Designing a minibinder against ribosomal protein uS11

The binder covers a face of beta strands and adjoining loops on small ribosomal subunit protein uS11 from Saccharolobus solfataricus.

Target sequence: MSSRREIRWGIAHIYASQNNTLLTISDLTGAEIISRASGGMVVKADREKSSPYAAMLAANKAASDALEKGIMALHIKVRAPGGYGSKTPGPGAQPAIRALARAGFIIGRIEDVTPIPHDTIRRPGGRRGRRV

Starting binder, 94 residues: SVEELLKGGGDLEPEEAKSFLRDMREDLDFYEKRGEEEAAKDYRLLFLTVLAFIKGADKDPELREILREFVESPNVSIKELKEGIDEVIERLSQ

Structure prediction before any mutation:
Amino acid sequence: MSSRREIRWGIAHIYASQNNTLLTISDLTGAEIISRASGGMVVKADREKSSPYAAMLAANKAASDALEKGIMALHIKVRAPGGYGSKTPGPGAQPAIRALARAGFIIGRIEDVTPIPHDTIRRPGGRRGRRV
Amino acid sequence: SVEELLKGGGDLEPEEAKSFLRDMREDLDFYEKRGEEEAAKDYRLLFLTVLAFIKGADKDPELREILREFVESPNVSIKELKEGIDEVIERLSQ
Repeated sequence: MSSRREIRWGIAHIYASQNNTLLTISDLTGAEIISRASGGMVVKADREKSSPYAAMLAANKAASDALEKGIMALHIKVRAPGGYGSKTPGPGAQPAIRALARAGFIIGRIEDVTPIPHDTIRRPGGRRGRRV
Repeated sequence: SVEELLKGGGDLEPEEAKSFLRDMREDLDFYEKRGEEEAAKDYRLLFLTVLAFIKGADKDPELREILREFVESPNVSIKELKEGIDEVIERLSQ
């Protein structure tokens, strides 16, 4: 090889709830956040914030910003809300992953890091659409 | 930096943000009881992400101060994270 480029890795954090998809790209240590986007920032209708389409758009936006700042490769951590929330990532998780892969990053590990706390699960009251 | 993190604003309503924060709080209790302090690194990033997405965080001096504190402290303990989370929940409840 006549030349060698250092591959700059980052981590894509996809927090996919039933109501929104939050995407953050950080360095490997987590000390610096490189870019961020959410479904709510790319669509106006509240009910569309969690849509696969909104997640795809959010991922494209965050990816574009990260590529501009020199990130070349990503590990992906997917997380649903823990605790009272759904333990299954919301509908935006897979579209966001696909959009990151199509954006031109070298994709490393893809991990579901949703914690499932033992003996602490309780149903929340007073949340959207819930009544006592 | 804090300014770069807050650029573009956020879309989380206070109740949505508090829901994420309460879930994180329960997860941290679980990890702290097991002595798994390494979880603090991932949960610091999650906390910063949720905080930065709160509507109006860029104009709330108290939230900005908490954000700066954790941006500047990459090696926080689980105890410190739980205290910060509780502080934000309290702020959002006012």

All structures and binding outcomes here are computed predictions, not measurements. Each mutant is made from, and compared with, the incumbent, meaning the best design so far. Residues belong to the binder unless marked as the target's.

1. S19Q+L45Y edits S19, which has no steady partner, and L45, which rests on target H13 and G30. Is the predicted effect on affinity enhancing, neutral or detrimental? Result: Neutral, so the starting design remains the incumbent. The mutant's placement is too uncertain to show what the new side chains touch.

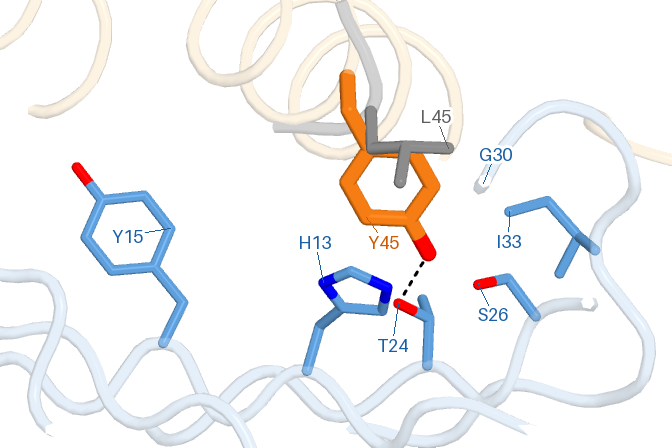
L45Y is shown with the old side chain gray, the new one orange, and target residues, including H13 and G30, blue. Dashes in these pictures mark polar contacts in a single prediction; some don't hold up in repeat predictions, and the text doesn't count them.

2. D27 in helix 2 lies against target P115, while R44 in helix 3 grazes target G30 and A31. What is the predicted binding outcome of D27F+R44L? Result: A reduction. No reliable pose emerges, so it is only a guess that these sites prefer polar side chains.

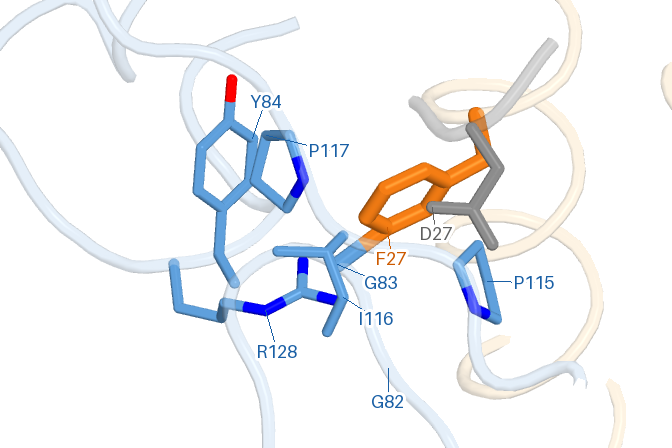
D27F is shown with target G82, Y84, P115 and P117.

3. E16 in helix 2 brushes target S17, N19 and N20, and T49 in helix 3 hydrogen-bonds to target T24. What, in summary, is the modelled consequence of E16Y+T49S? Result: Slightly reduced binding. The pose is uncertain, leaving the small loss unexplained.

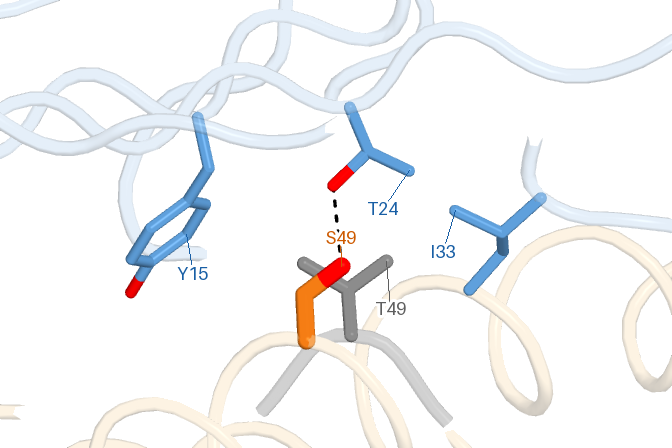
T49S is shown with target Y15, T24 and I33.

4. E16T+D23L edits the lightly engaged E16 along with D23, which sits on target G82 and G83 and hydrogen-bonds to the backbone of target Y84. Does it do anything to predicted binding? Result: Yes, it weakens it. Leucine cannot form that side-chain bond, a possible cause, though there is no dependable pose to check.

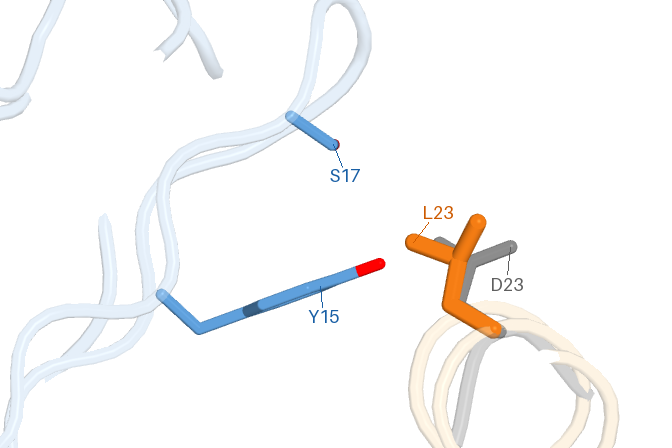
D23L is shown near target Y15 and S17, with the old binder laid onto the new pose.

5. Neither M24 in helix 2 nor K41 in helix 3 touches the target consistently. Would M24F+K41R be expected to bind any differently from the incumbent? Result: Yes, far more strongly, and it becomes the incumbent. F24 meets target Y15, and R41 hydrogen-bonds to the backbone of target T29. Elsewhere, Y31 gains a bond to the backbone of target V113, and Y43 one to target R79. Aromatic packing and arginine's longer reach may together seat both helices better.

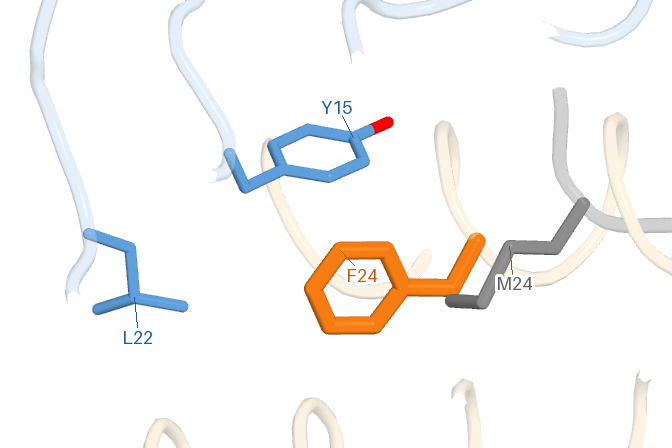
M24F is shown with target Y15 and L22.

6. D27 now hydrogen-bonds to target Y15 and the target G82 backbone, while V50 in helix 3 skims target L22. Is D27F+V50W expected to keep, gain or lose binding? Result: Likely to lose a great deal. The mutant cannot be placed reliably. Removing aspartate's bonding groups and adding two bulky rings may spoil the fit.

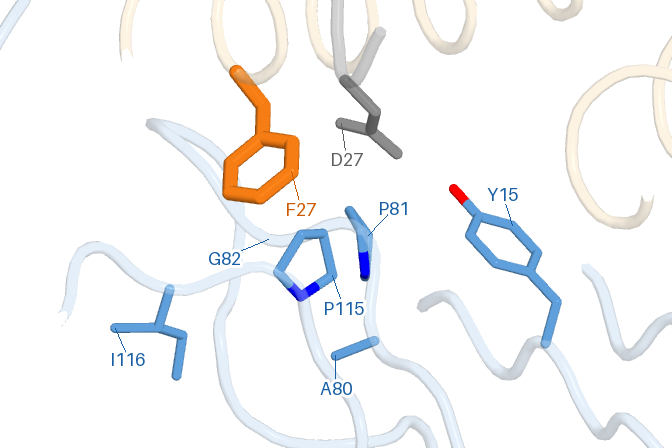
D27F is shown with target Y15, G82 and P115.

7. E26 in helix 2 has no lasting contact, whereas R44 now bonds to the backbone of target G30 and A31. How would the computed effect of E26L+R44N be classified? Result: Detrimental. L26 reaches target Y84, but N44 loses hold of the target. Asparagine is probably too short to reach that loop.

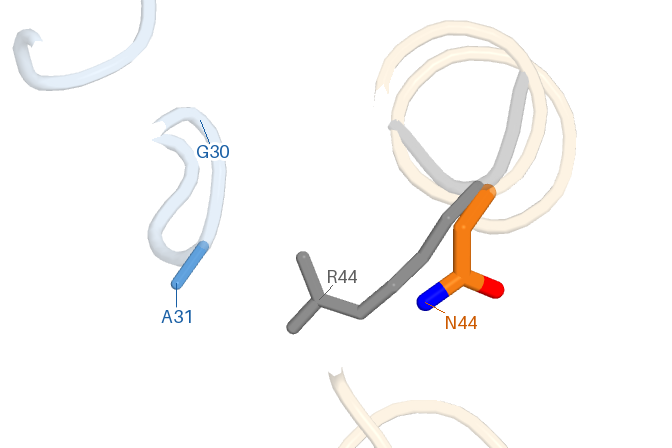
R44N is shown with target G30 and A31.

8. In helix 2, F24 leans on target Y15, and Y31 touches target P115 while bonding to the backbone of target V113. What is the predicted outcome of F24M+Y31F? Result: A large reduction in binding. M24 hardly reaches target Y15, and F31 keeps its packing but lacks the bonding hydroxyl. The pose shifts, and D27 loses its bond to target Y15. Either edit, or both, could have unseated the helix.

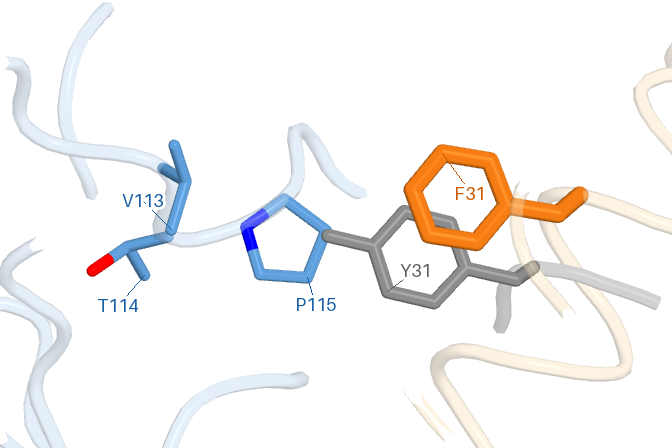
Y31F is shown with target V113, T114 and P115.

9. In helix 3, D42 touches target H13 and forms salt bridges with target K77 and R79, while Y43 hydrogen-bonds to target R79. How would the modelled consequence of D42S+Y43D be summarised? Result: Greatly reduced binding. S42 only grazes target R79, although D43 forms a salt bridge with it. Moving the charge one position along apparently cannot replace the original arrangement.

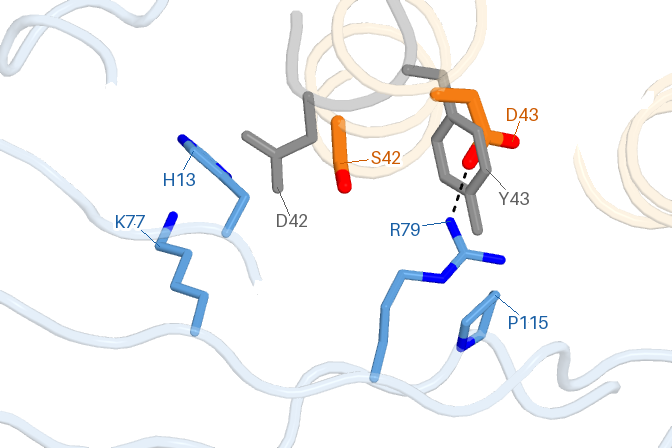
D42S+Y43D is shown with target H13, K77 and R79.

10. R41 bonds to the backbone of target T29, and T49 bonds to target T24 while touching target L22 and R36. Does R41E+T49G affect predicted binding at all? Result: Yes, it weakens it sharply. No trustworthy pose is available. Glutamate reverses the charge and cannot donate arginine's bond, while glycine removes a side chain, so either could contribute.

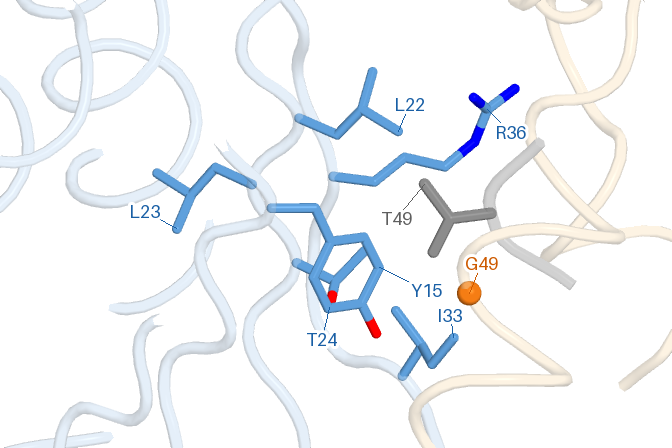
T49G is shown with target L22, T24 and R36.

11. F30 in helix 2 lies along target P115, I116 and P117, and F53 in helix 3 covers target L22, R36, A37, S38 and M41. Would F30Y+F53L be predicted to bind differently from the incumbent? Result: Yes, far more strongly, and both edits are carried forward. Y30 keeps the packing and adds a hydrogen bond to the backbone of target I116. L53 retains target R36, A37 and M41. The gain may reflect the added bond, an easier fit for leucine, or both.

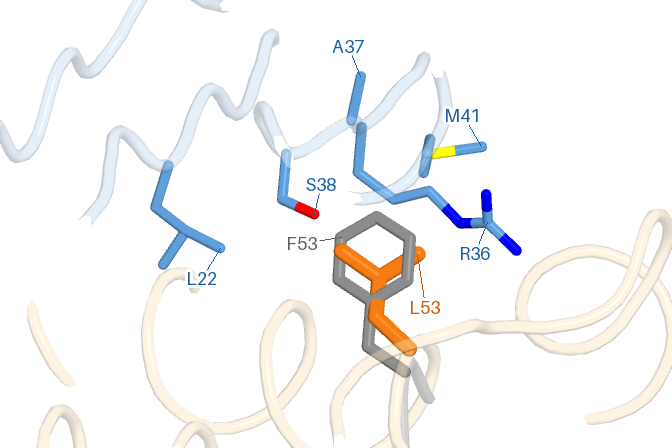
F53L is shown with target L22, R36, A37 and M41.

12. L45 contacts target H13, S26, G30 and I33, and T49 still bonds to target T24. Should L45V+T49G be expected to keep, gain or lose binding? Result: Likely to keep it, and the incumbent stays. V45 holds the same partners and adds target T24, while G49 loses its bond. That bond seems dispensable here, which casts suspicion on R41E in mutant 10, though the backgrounds differ.

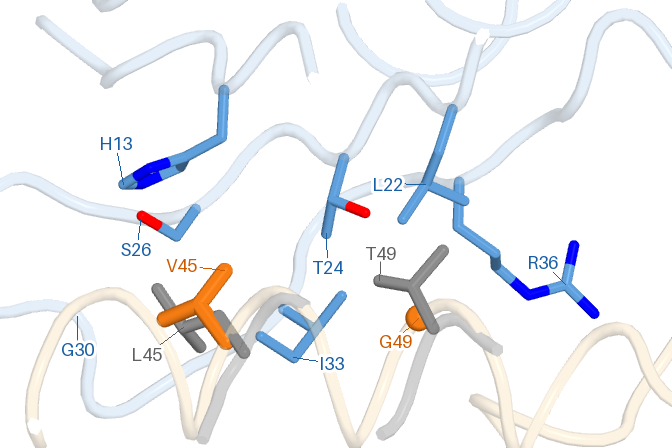
L45V+T49G is shown with target H13, L22, T24 and I33.

13. Loop residue D11 lightly touches target G40, M41 and K49, and R44 bonds to the backbone of target G30 and A31. Is D11F+R44L predicted to be enhancing, neutral or detrimental? Result: Strongly detrimental. F11 settles on target M41, but L44 has no steady contact, and R41 loses its backbone bond too. As in mutant 7, releasing this target loop is a plausible cause.

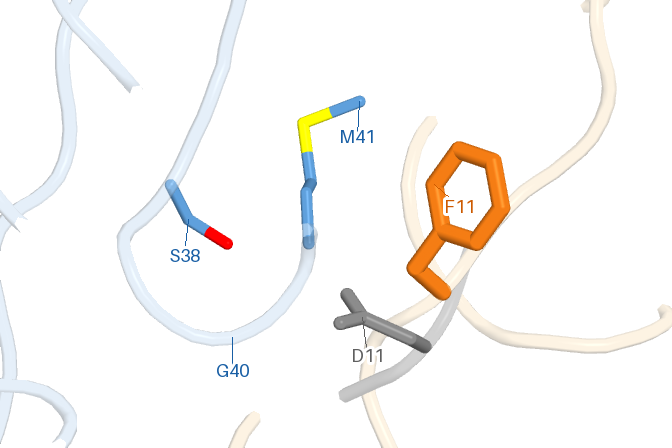
D11F is shown with target S38, G40 and M41.

14. In helix 2, Y30 lies along target P115 to P117 and bonds to the target I116 backbone, while K33 brushes target Y84. What is the computed binding outcome of Y30I+K33I? Result: An improvement, giving a new incumbent. I30 fits against target G82, P115 and P117, and I33 just reaches target R122. R34 now bonds to the target I116 backbone and rests on target H118. The smaller residue at 30 may let R34 take over tyrosine's bond.

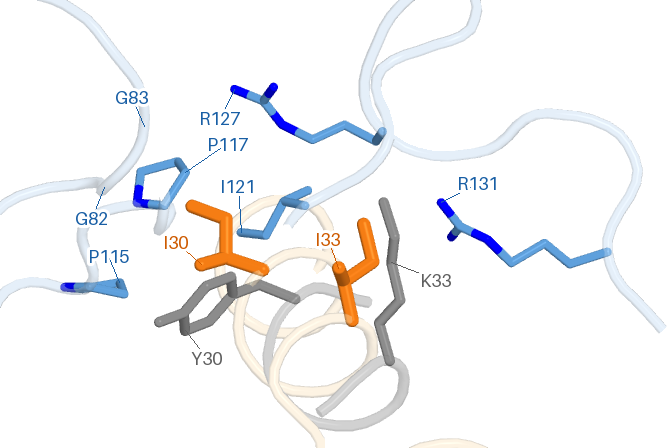
Y30I+K33I is shown with target G82, P115, P117 and I121.

15. D27 hydrogen-bonds to target Y15 and G82, and R34 to target I116 and H118. What, briefly, is the predicted consequence of D27W+R34V? Result: Greatly reduced binding. W27 spreads across target G82, G83 and P115 to P117 and bonds to the target P81 backbone, while V34 touches target I121. The added packing apparently cannot repay the lost polar bonds.

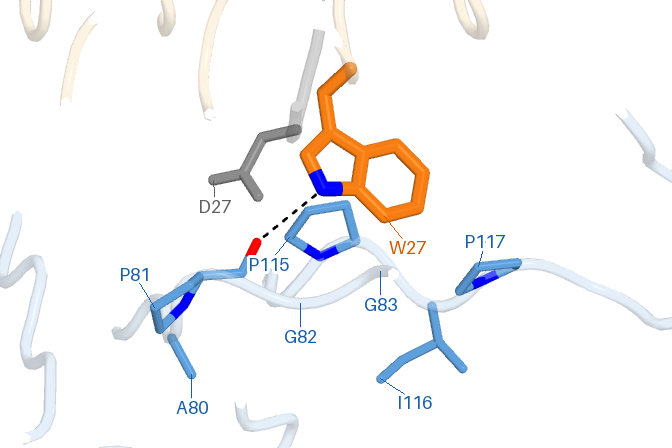
D27W is shown with target P81, G82, P115 and P117.

16. D27 bonds to target Y15 and G82, and D42 pairs with target K77 and R79. Does D27I+D42Q do anything to modelled binding? Result: Yes, it weakens it. I27 keeps only the contact with target P115, and Q42 offers a hydrogen bond to target R79 in place of the salt bridges. Both acids probably suit their sites, though their contributions cannot be separated.

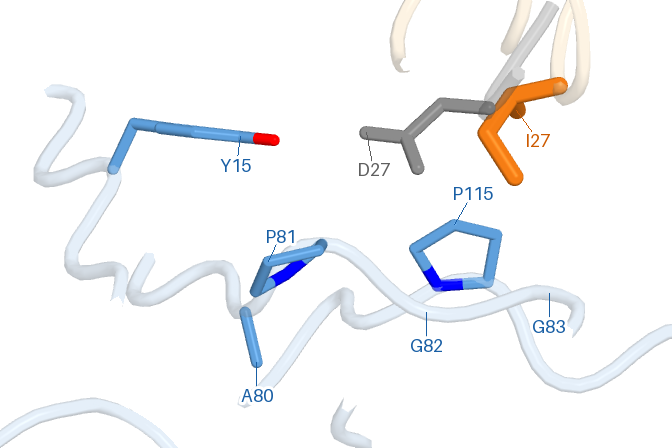
D27I is shown with target Y15, G82 and P115.

17. L6 in helix 1 skims target R36, and F20 in helix 2 sits against target Y15, N20 and L22. Would L6D+F20Q be expected to bind differently from the incumbent? Result: No, essentially no differently, and it is not kept. D6 has no stable partner, Q20 still meets target Y15, and E4 gains a salt bridge to target R36 as L5 and K7 lose their backbone bonds to it. This edge of the interface seems adaptable.

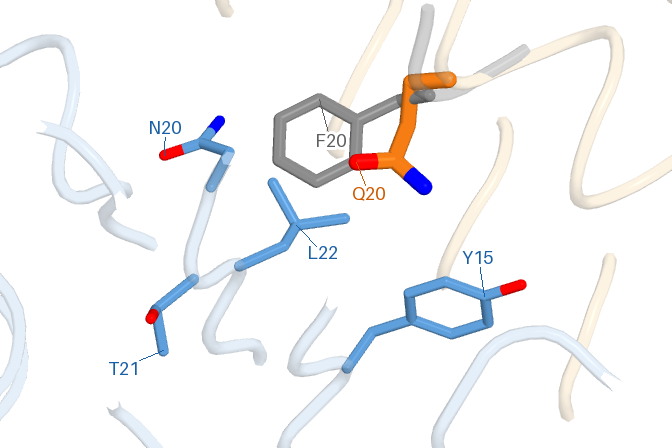
F20Q is shown with target Y15, N20 and L22.

18. I30 contacts target G82, P115 and P117, and I33 grazes target R122. Is I30F+I33R expected to keep, gain or lose binding? Result: Likely to lose binding. F30 lies along target P115 to P117, but R34 loses its bond to target I116, and R33 sits near the similarly charged target R123. Crowding by the ring and charge repulsion are both plausible causes.

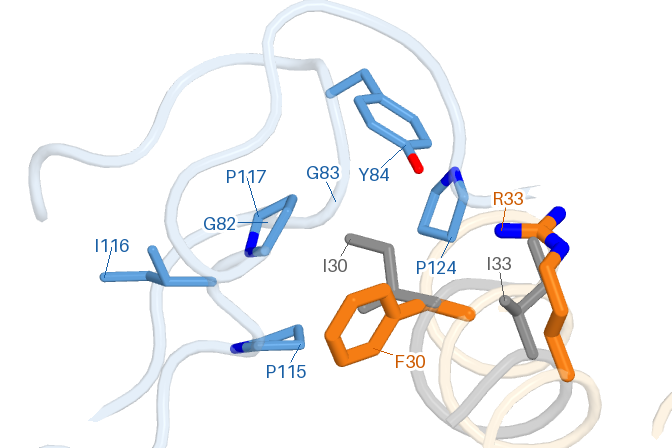
I30F+I33R is shown with target G82, P115, I116 and P117.

19. F20 touches target Y15, N20 and L22, while A52 in helix 3 scarcely reaches target R36. How would the predicted effect of F20E+A52E be classified? Result: Neutral, so the incumbent stands. E20 keeps contact with target L22, and E52 forms a salt bridge with target R36. The bridge may add little, or may offset lost packing.

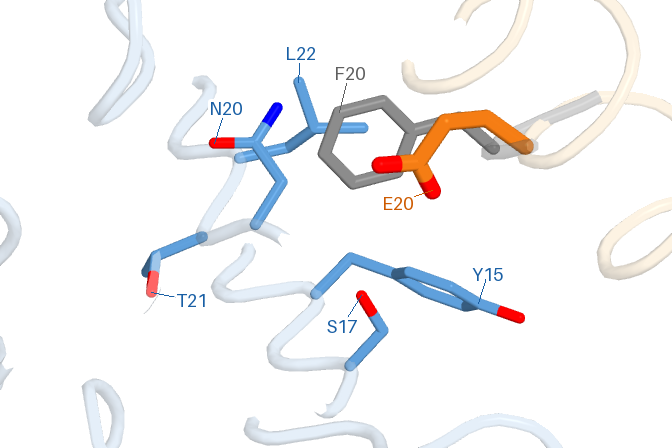
F20E is shown with target Y15, S17, N20 and L22.

The best design overall is mutant 14, which carries M24F+F30I+K33I+K41R+F53L relative to the start. It is predicted to bind far better than the starting binder, with a confidently modelled interface.

Final sequence: SVEELLKGGGDLEPEEAKSFLRDFREDLDIYEIRGEEEAARDYRLLFLTVLALIKGADKDPELREILREFVESPNVSIKELKEGIDEVIERLSQ

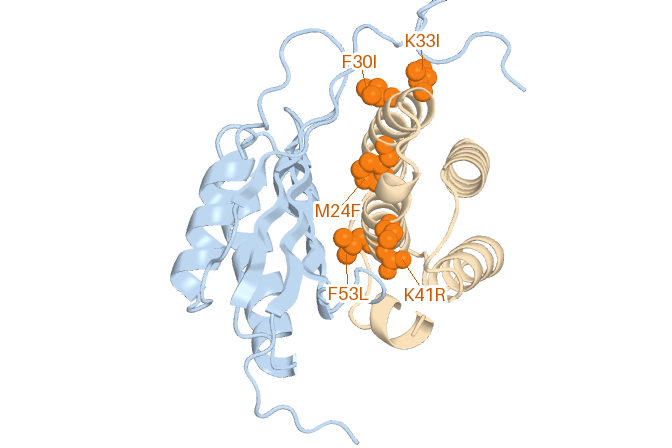
The final complex is shown with the target pale blue, the binder pale orange, and side chains that differ from the start as orange spheres.

What does this target want from a binder? Edits came in pairs, so the role of each position is inferred. On helix 2, the predictions favor an aromatic F24 against target Y15, a small acidic D27 bonding to target Y15 and G82, and hydrogen-bond donors Y31 and R34 facing the backbone of target V113 and I116. A compact hydrophobic I30, paired with I33, suits the stretch around target P115 and P117.

On helix 3, they favor arginines at 41 and 44 to reach the backbone of target T29 to A31, and aspartate at 42 beside target K77 and R79. Aliphatic side chains suit 45 and 53, while 20 tolerates polar replacements. The predictions argue against trading D27, R34 or R44 for hydrophobic residues, moving or removing the charge at 42, and combining a ring at 30 with a positive charge at 33.